User: The target is a bacterial bifunctional deaminase-reductase C-terminal domain-containing protein.

Target sequence: MTTSYYTATSLDGYIADQNNSLDWLMAVADADTATSDVDDFLTGVGAMCMGATTYEWMAANNPPEYWPDNYGDRPCWVFTHRDLPPIPGANLRFVAGDVRPIHTQMTEAAADRDIWIVGGGELTGQFADAGLLDEVIVGITPVTLGAGAPLLPRRILSDRMRLVEVEQMGQFAKLAYRLD

Starting minibinder: SLEEEKERLEEILRIFITMYFINLLHYAAARRKGKGGKAEMIKELLENMKERYEEYQEKLQKVEDELAAQ

Computed backbone of the complex, before any changes:
């Protein structure tokens, strides 16, 4: 059982530039032809979680078939202090507070499968600070941004990080790192 | 306040970035497996995300212009 975060980053380690622009991802040549392991990744996922803003974004922007077609009945914990409307067809739990007891609930629901932190960066940081983030998977994008929001603004040295996978996904380089 | 609205819009724009990447992965998987209906749905989503992103950028620019005018 592994708790994982999976996102894009620039070659120089940023998940967003200073202007929060999308153009650096949209400009990647042949991105729509990239090979992808997302179905293999999801086969191993037994539980999901996300922050409130990520959830609201999905509810506002995705068509109704999106969640059933991609995530099925996988339980998902949404971290929020607000009353948020459900996404039809999604198996949701709305929670607040410390990630530790919720991680225990996710572990029980996932059984022998993995936990996926969909986002965002603040929630992912809370799991990391609690020692509950086991793996970071990045699609390195063929750009440098020079500044912006860092992927993982923590000091973690090589005695606690291990490279476990490298794969070319079109113009993206997939890297997976285990955190010990 | 205008500062709070700026922060909210910036957070939303960052989510567009993350979700655009995730949806590229879903699109590529659906195409490879011959799921044409799912692939077309995600392709339309990716195109709509570009338009929605531009709308939010314009909203952020307006808030930034108002803050600069204070």
């Amino acid at each position: 059982m592994t708790t994982s975060y999976y996102t894009a980053t620039s070659l120089d380690g940023y998940i967003a530039d200073q202007n929060n622009s999308l153009d650096w991802l949209m400009a990647v040549a042949d991105a729509d032809t990239a090979t992808s392991d997302v179905d293999d990744f999801l086969t191993g996922v037994g539980a999901m979680c996300m922050g409130a803003t990520t959830y609201e974004w999905m509810a506002a922007n995705n068509p109704p078939e999106y969640w059933p077609d991609n995530y099925g009945d996988r339980p998902c914990w949404v971290f929020t202090h607000r009353d948020l409307p459900p996404i039809p067809g999604a198996n949701l739990r709305f929670v607040a507070g410390d990630v530790r007891p919720i991680h225990t609930q996710m572990t029980e629901a996932a059984a022998d499968r993995d936990i996926w932190i969909v986002g965002g960066g603040e929630l992912t940081g809370q799991f990391a600070d609690a020692g509950l983030l086991d793996e970071v998977i990045v699609g390195i994008t063929p750009v440098t941004l020079g500044a912006g929001a860092p992927l993982l603004p923590r000091r973690i040295l090589s005695d606690r990080m291990r490279l476990v996978e490298v794969e070319q996904m079109g113009q993206f380089a997939k890297l997976a790192y285990r955190l010990d | 306040s205008l500062e709070e609205e700026k922060e909210r819009l910036e957070e939303i724009l960052r989510i567009f970035i993350t979700m655009y990447f995730i949806n590229l992965l879903h699109y590529a998987a659906a195409r490879r497996k011959g799921k044409g209906g799912k692939a077309e749905m995600i392709k339309e989503l990716l195109e709509n995300m570009k338009e929605r992103y531009e709308e939010y950028q314009e909203k952020l620019q307006k808030v930034e212009d108002e803050l600069a005018a204070q």

Reply: All structures and effects on binding here are computed by a prediction model that judges the interface, not measured.

User: What happens on changing the binder's alanine 29 to asparagine?

Reply: The change is predicted to be harmless. Ala29 only grazes the target, whereas Asn29 rests against target Val38 and hydrogen-bonds to Asp39. That brings no advantage, so the parent, meaning the best design so far, stays.

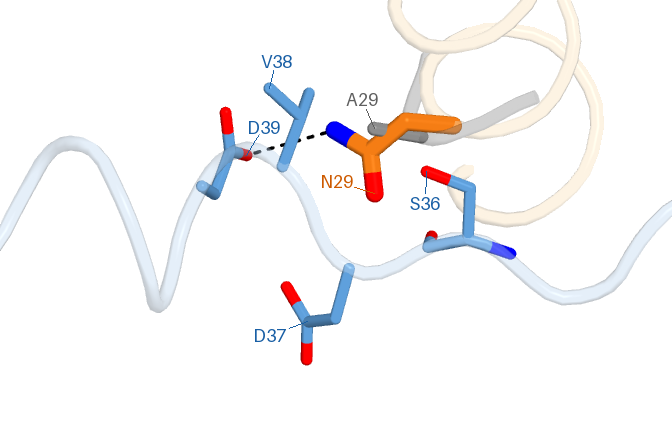
Alanine 29 to asparagine, with the old side chain gray, the new one orange, and target Ser36, Val38 and Asp39 blue. Throughout, dashed lines are the polar contacts of just the one model drawn; the text follows the consensus of the predictions, so the two can differ.

User: What about isoleucine 12 to glutamine with arginine 31 to glutamate?

Reply: This mutant is about as likely to bind as the parent, by the model. Gln12 settles against target Thr53, while Glu31 gives up arginine's contacts with target Asp32 and Thr33. The effects may cancel, or both may be small.

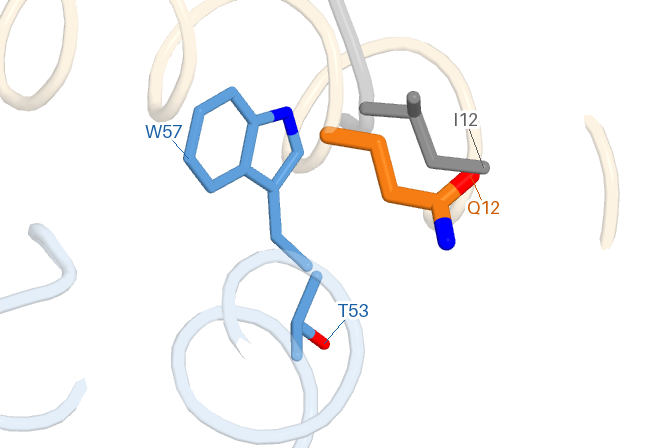
Isoleucine 12 to glutamine, beside target Thr53 and Trp57.

User: And histidine 26 to isoleucine with arginine 32 to phenylalanine?

Reply: The pair is predicted to be neutral. Ile26 still touches target Asn70 but cannot make histidine's hydrogen bonds to Asn70 and Tyr71, and Phe32 lets go of target Thr35 and Ser36. These polar links seem dispensable.

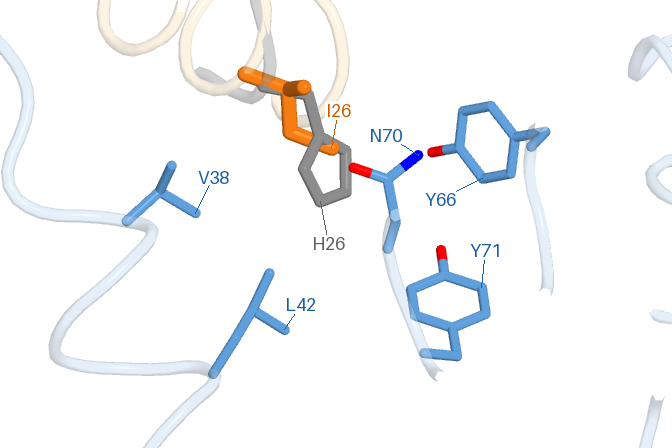
Histidine 26 to isoleucine, near target Val38, Asn70 and Tyr71.

User: How does glutamate 11 to glutamine with phenylalanine 21 to tyrosine fare?

Reply: It is a poorer predicted binder. Gln11 keeps the hydrogen bond to target Thr53, and Tyr21 keeps the ring's target neighbors, Tyr6, Thr7, Ala8, Gly139 and Phe172, so contacts don't explain the drop. Burying an unpaired hydroxyl may be costly, but neither change is isolated.

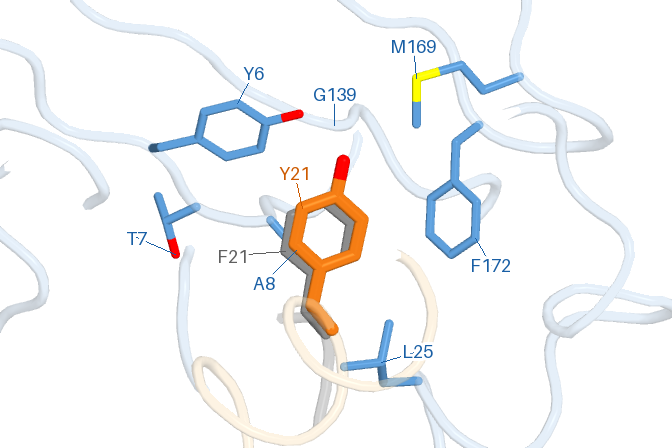
Phenylalanine 21 to tyrosine, among target Tyr6, Ala8 and Phe172.

User: What about arginine 32 to methionine with methionine 49 to leucine?

Reply: By the score, this ties with the parent. Met32 stays against target Thr35 and Ser36 without arginine's hydrogen bond. Leu49, also hydrophobic, preserves the contact with target Trp57 and reaches Asn61.

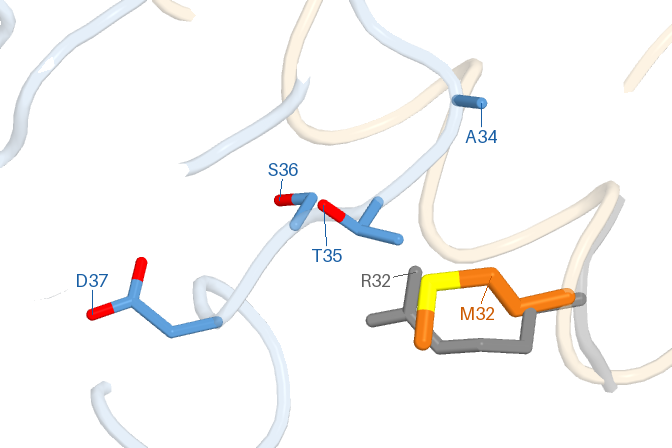
Arginine 32 to methionine, beside target Thr35 and Ser36.

User: And glutamine 57 to histidine?

Reply: Predicted binding is essentially unchanged. Gln57 skims target Asn19 and Ser21, while His57 hydrogen-bonds to the Asn19 backbone. That bond may merely replace one with water.

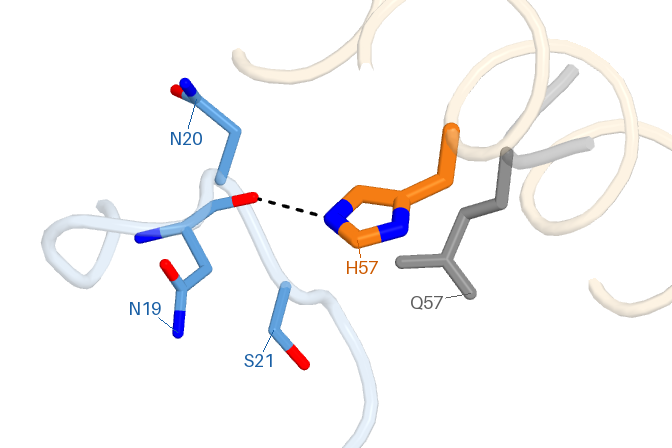
Glutamine 57 to histidine, near target Asn19, Asn20 and Ser21.

User: What does phenylalanine 21 to arginine do?

Reply: It is predicted to destabilize the complex. Arg21 hydrogen-bonds to target Thr7 and the backbones of Ala8 and Ile15, but abandons the ring's packing against Tyr6, Gly139 and Phe172. Binder Ile17 also loses target Trp24. The pocket apparently suits a nonpolar ring better than a flexible, charged chain.

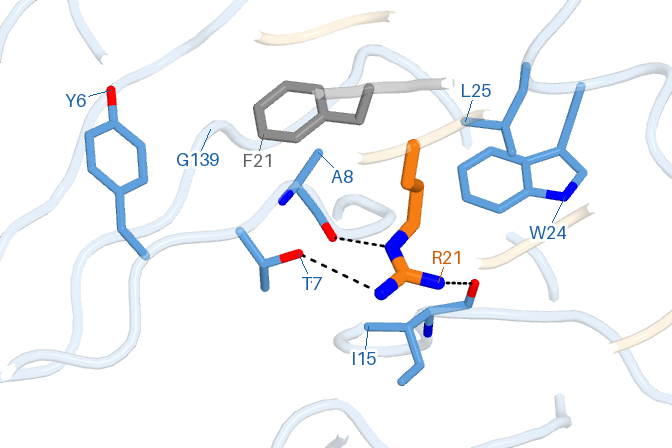
Phenylalanine 21 to arginine, among target Thr7, Ala8, Ile15 and Leu25.

User: How about histidine 26 to methionine with tyrosine 27 to glutamine?

Reply: Together they are predicted to be harmless. Met26 lies against target Val38 and Asn70 without histidine's hydrogen bonds, and Gln27 drops tyrosine's contact with target Asp32. Packing alone may suffice at binder position 26.

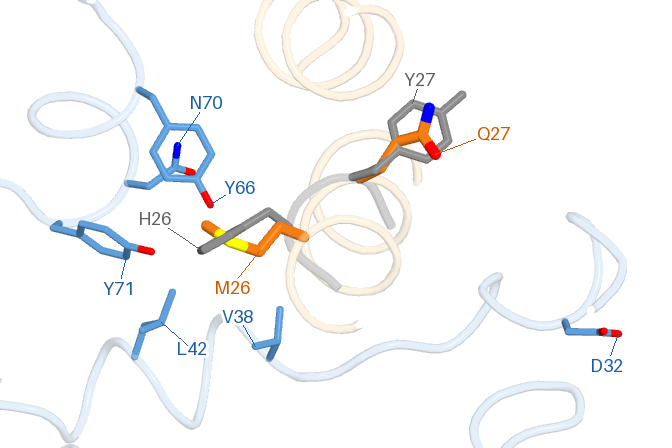
Histidine 26 to methionine and tyrosine 27 to glutamine, with target Asp32, Val38 and Asn70.

User: And arginine 52 to asparagine?

Reply: The mutant is an equivalent predicted binder. Arg52 hardly meets target Asn61, whereas the shorter Asn52 hydrogen-bonds to it, and binder Leu45 trades target Pro63 for Asn61. Again an added polar contact brings no clear gain.

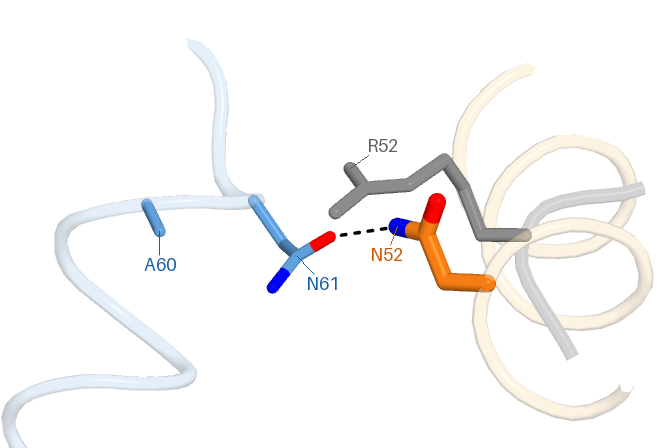
Arginine 52 to asparagine, beside target Ala60 and Asn61.

User: What about leucine 13 to isoleucine with tyrosine 27 to phenylalanine?

Reply: The model finds binding neither more nor less likely. Ile13 touches target Asn20 as leucine does, and the ring at binder position 27 moves from target Asp32 to Asp30. Both changes largely conserve the chemistry.

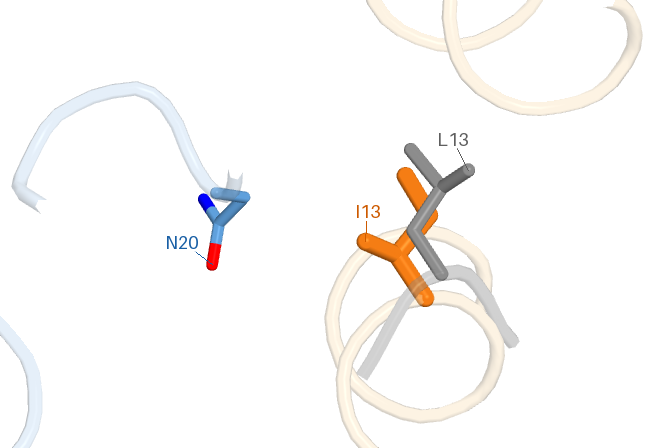
Leucine 13 to isoleucine, next to target Asn20.

User: What comes of glutamate 11 to phenylalanine with histidine 26 to asparagine?

Reply: This mutant is far less likely to bind, by the model, which cannot place it reliably. Phenylalanine cannot reproduce Glu11's hydrogen bond to target Thr53, and asparagine may be too small or polar to replace His26 against target Val38 and Asn70. Either change could be responsible.

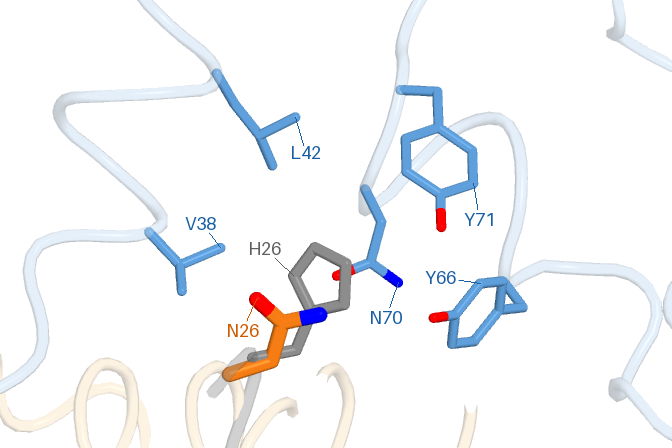
Histidine 26 to asparagine, with target Val38, Asn70 and Tyr71.

User: And phenylalanine 21 to leucine with leucine 45 to tyrosine?

Reply: By the score, it is greatly inferior. No dependable arrangement emerges, so the new contacts are unknown. Leucine may underfill Phe21's pocket, or tyrosine may crowd Leu45's place against target Asn62, Pro63 and Tyr66. The starting design remains the parent.

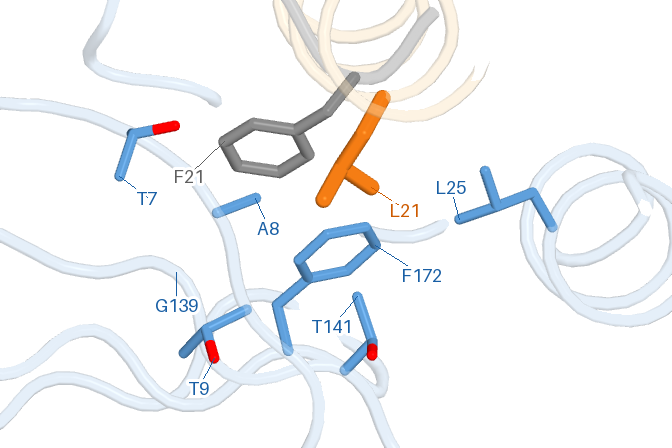
Phenylalanine 21 to leucine, with target Ala8, Gly139 and Phe172.

User: How about threonine 18 to glutamate with tyrosine 53 to asparagine?

Reply: The pair is predicted to stabilize the complex, and this mutant becomes the parent. Thr18 only brushes target Thr7 and Val118, while the longer Glu18 hydrogen-bonds to Tyr5 on a target strand. Asn53 stays against target Leu22 but loses tyrosine's bond to that backbone and its contact with Ser21. The extra reach at 18 plausibly helps, though the credit cannot be divided.

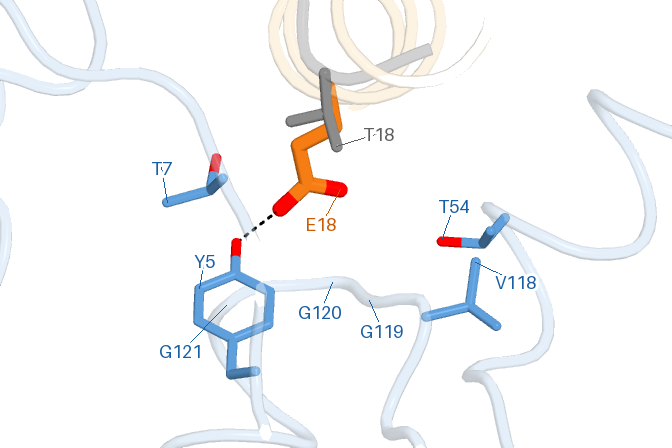
Threonine 18 to glutamate, near target Tyr5, Thr7 and Val118.

User: What happens with glutamate 18 to arginine?

Reply: It comes out level by the score, so Glu18 stays. Arg18 exchanges the hydrogen bond to target Tyr5 for packing against Tyr5 and Thr7 and bonds to Thr54 and the Val118 backbone. Since opposite charges fare alike, length and hydrogen bonding may matter more than charge.

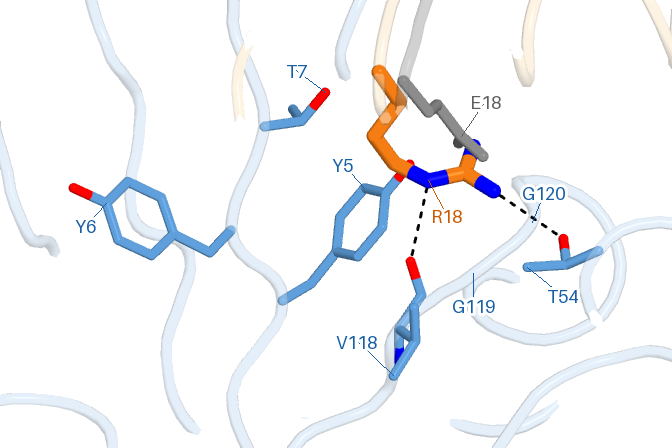
Glutamate 18 to arginine, among target Tyr5, Thr7, Thr54 and Val118.

User: And leucine 13 to threonine with methionine 41 to isoleucine?

Reply: These changes are predicted to be harmful and are not kept. Met41 spans target Pro63, Glu65 and Tyr66, but the shorter, branched Ile41 reaches only Pro63. Thr13 still touches target Asn20, yet binder Arg14 loses its hydrogen bond there. Either loss might explain the result.

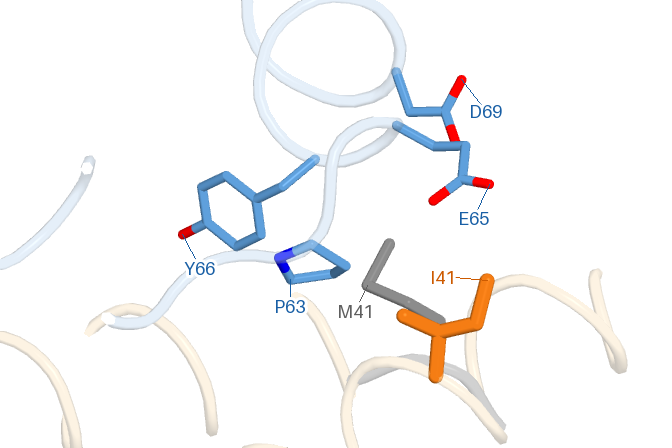
Methionine 41 to isoleucine, beside target Pro63, Glu65 and Tyr66.

User: How does histidine 26 to leucine with arginine 32 to lysine fare?

Reply: The pair is predicted to make no real difference, and the parent stays. Leu26 rests against target Val38 and Asn70 but gives up histidine's hydrogen bonds to Asn70 and Tyr71. Lys32 loses arginine's bond to the target Ser36 backbone and only grazes Thr35. Once more, the hydrogen bonds from these two positions appear optional.

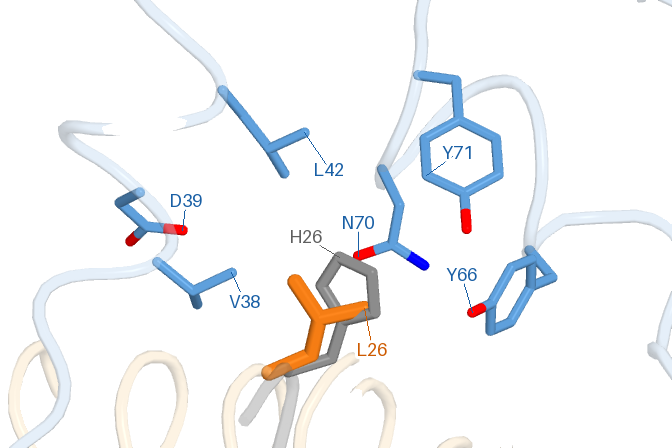
Histidine 26 to leucine, near target Val38, Asn70 and Tyr71.

User: What about phenylalanine 16 to valine?

Reply: This is a better predicted binder and becomes the parent. Phe16 leans on target Trp57, while Val16 meets both Trp57 and Leu22. Binder Glu18 also gains packing against target Tyr5, and binder Leu45 against target Asn62. The smaller hydrophobic side chain may let the helices seat more snugly.

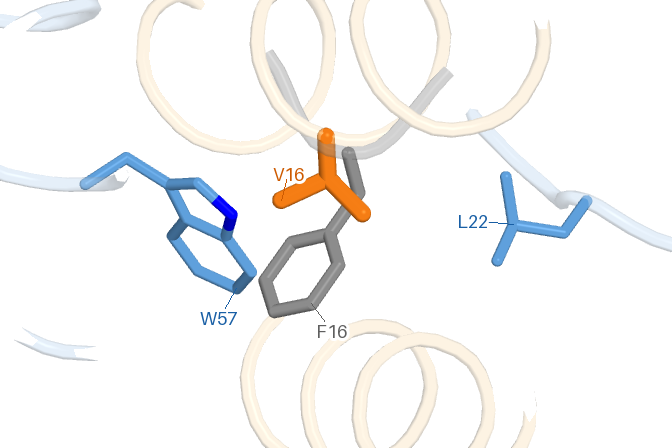
Phenylalanine 16 to valine, beside target Leu22 and Trp57.

User: Which design is best overall?

Reply: It is the mutant carrying phenylalanine 16 to valine, threonine 18 to glutamate and tyrosine 53 to asparagine. It is a far better predicted binder than the starting design, and its interface is modelled with confidence.

Final sequence: SLEEEKERLEEILRIVIEMYFINLLHYAAARRKGKGGKAEMIKELLENMKERNEEYQEKLQKVEDELAAQ

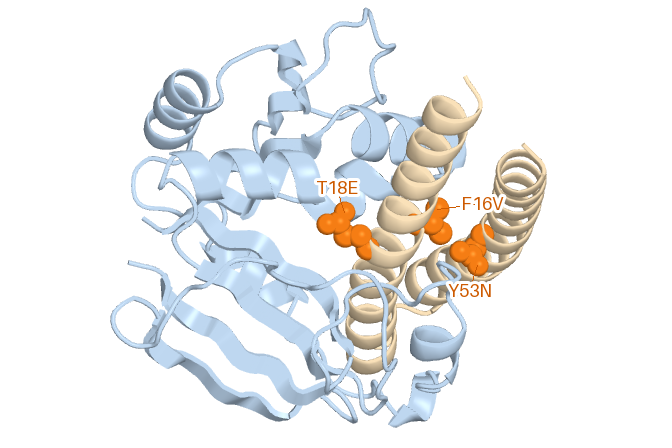
The whole final complex, with the target pale blue, the binder pale orange, and the side chains that differ from the start as orange spheres.

User: What does this target want from a binder?

Reply: The predictions favor a largely hydrophobic face on the binder's first helix, with Phe21 seated among target Tyr6, Thr7, Ala8, Gly139 and Phe172. Binder Ile15 and a compact Val16 cover target Trp57, while binder Ile17 and Tyr20 meet target Leu22. Position 18 seems to suit a long, hydrogen-bonding side chain of either charge that reaches target Tyr5. On the second helix, binder Met41 and Leu45 lie against target Tyr66, position 49 accepts methionine or leucine against target Trp57, and asparagine suffices at 53. Binder positions 27, 31 and 32 are more forgiving, and 26 takes histidine or a medium-sized hydrophobic side chain. Extra hydrogen bonds from 29, 52 or 57 bring no predicted gain.

The predictions argue against a bulky phenylalanine at 16 and against replacing Phe21, where arginine is harmful alone and tyrosine and leucine each appear in a poorer double mutant. They also disfavor phenylalanine at 11 with asparagine at 26, and threonine at 13 with isoleucine at 41, though the blame within each pair is unresolved.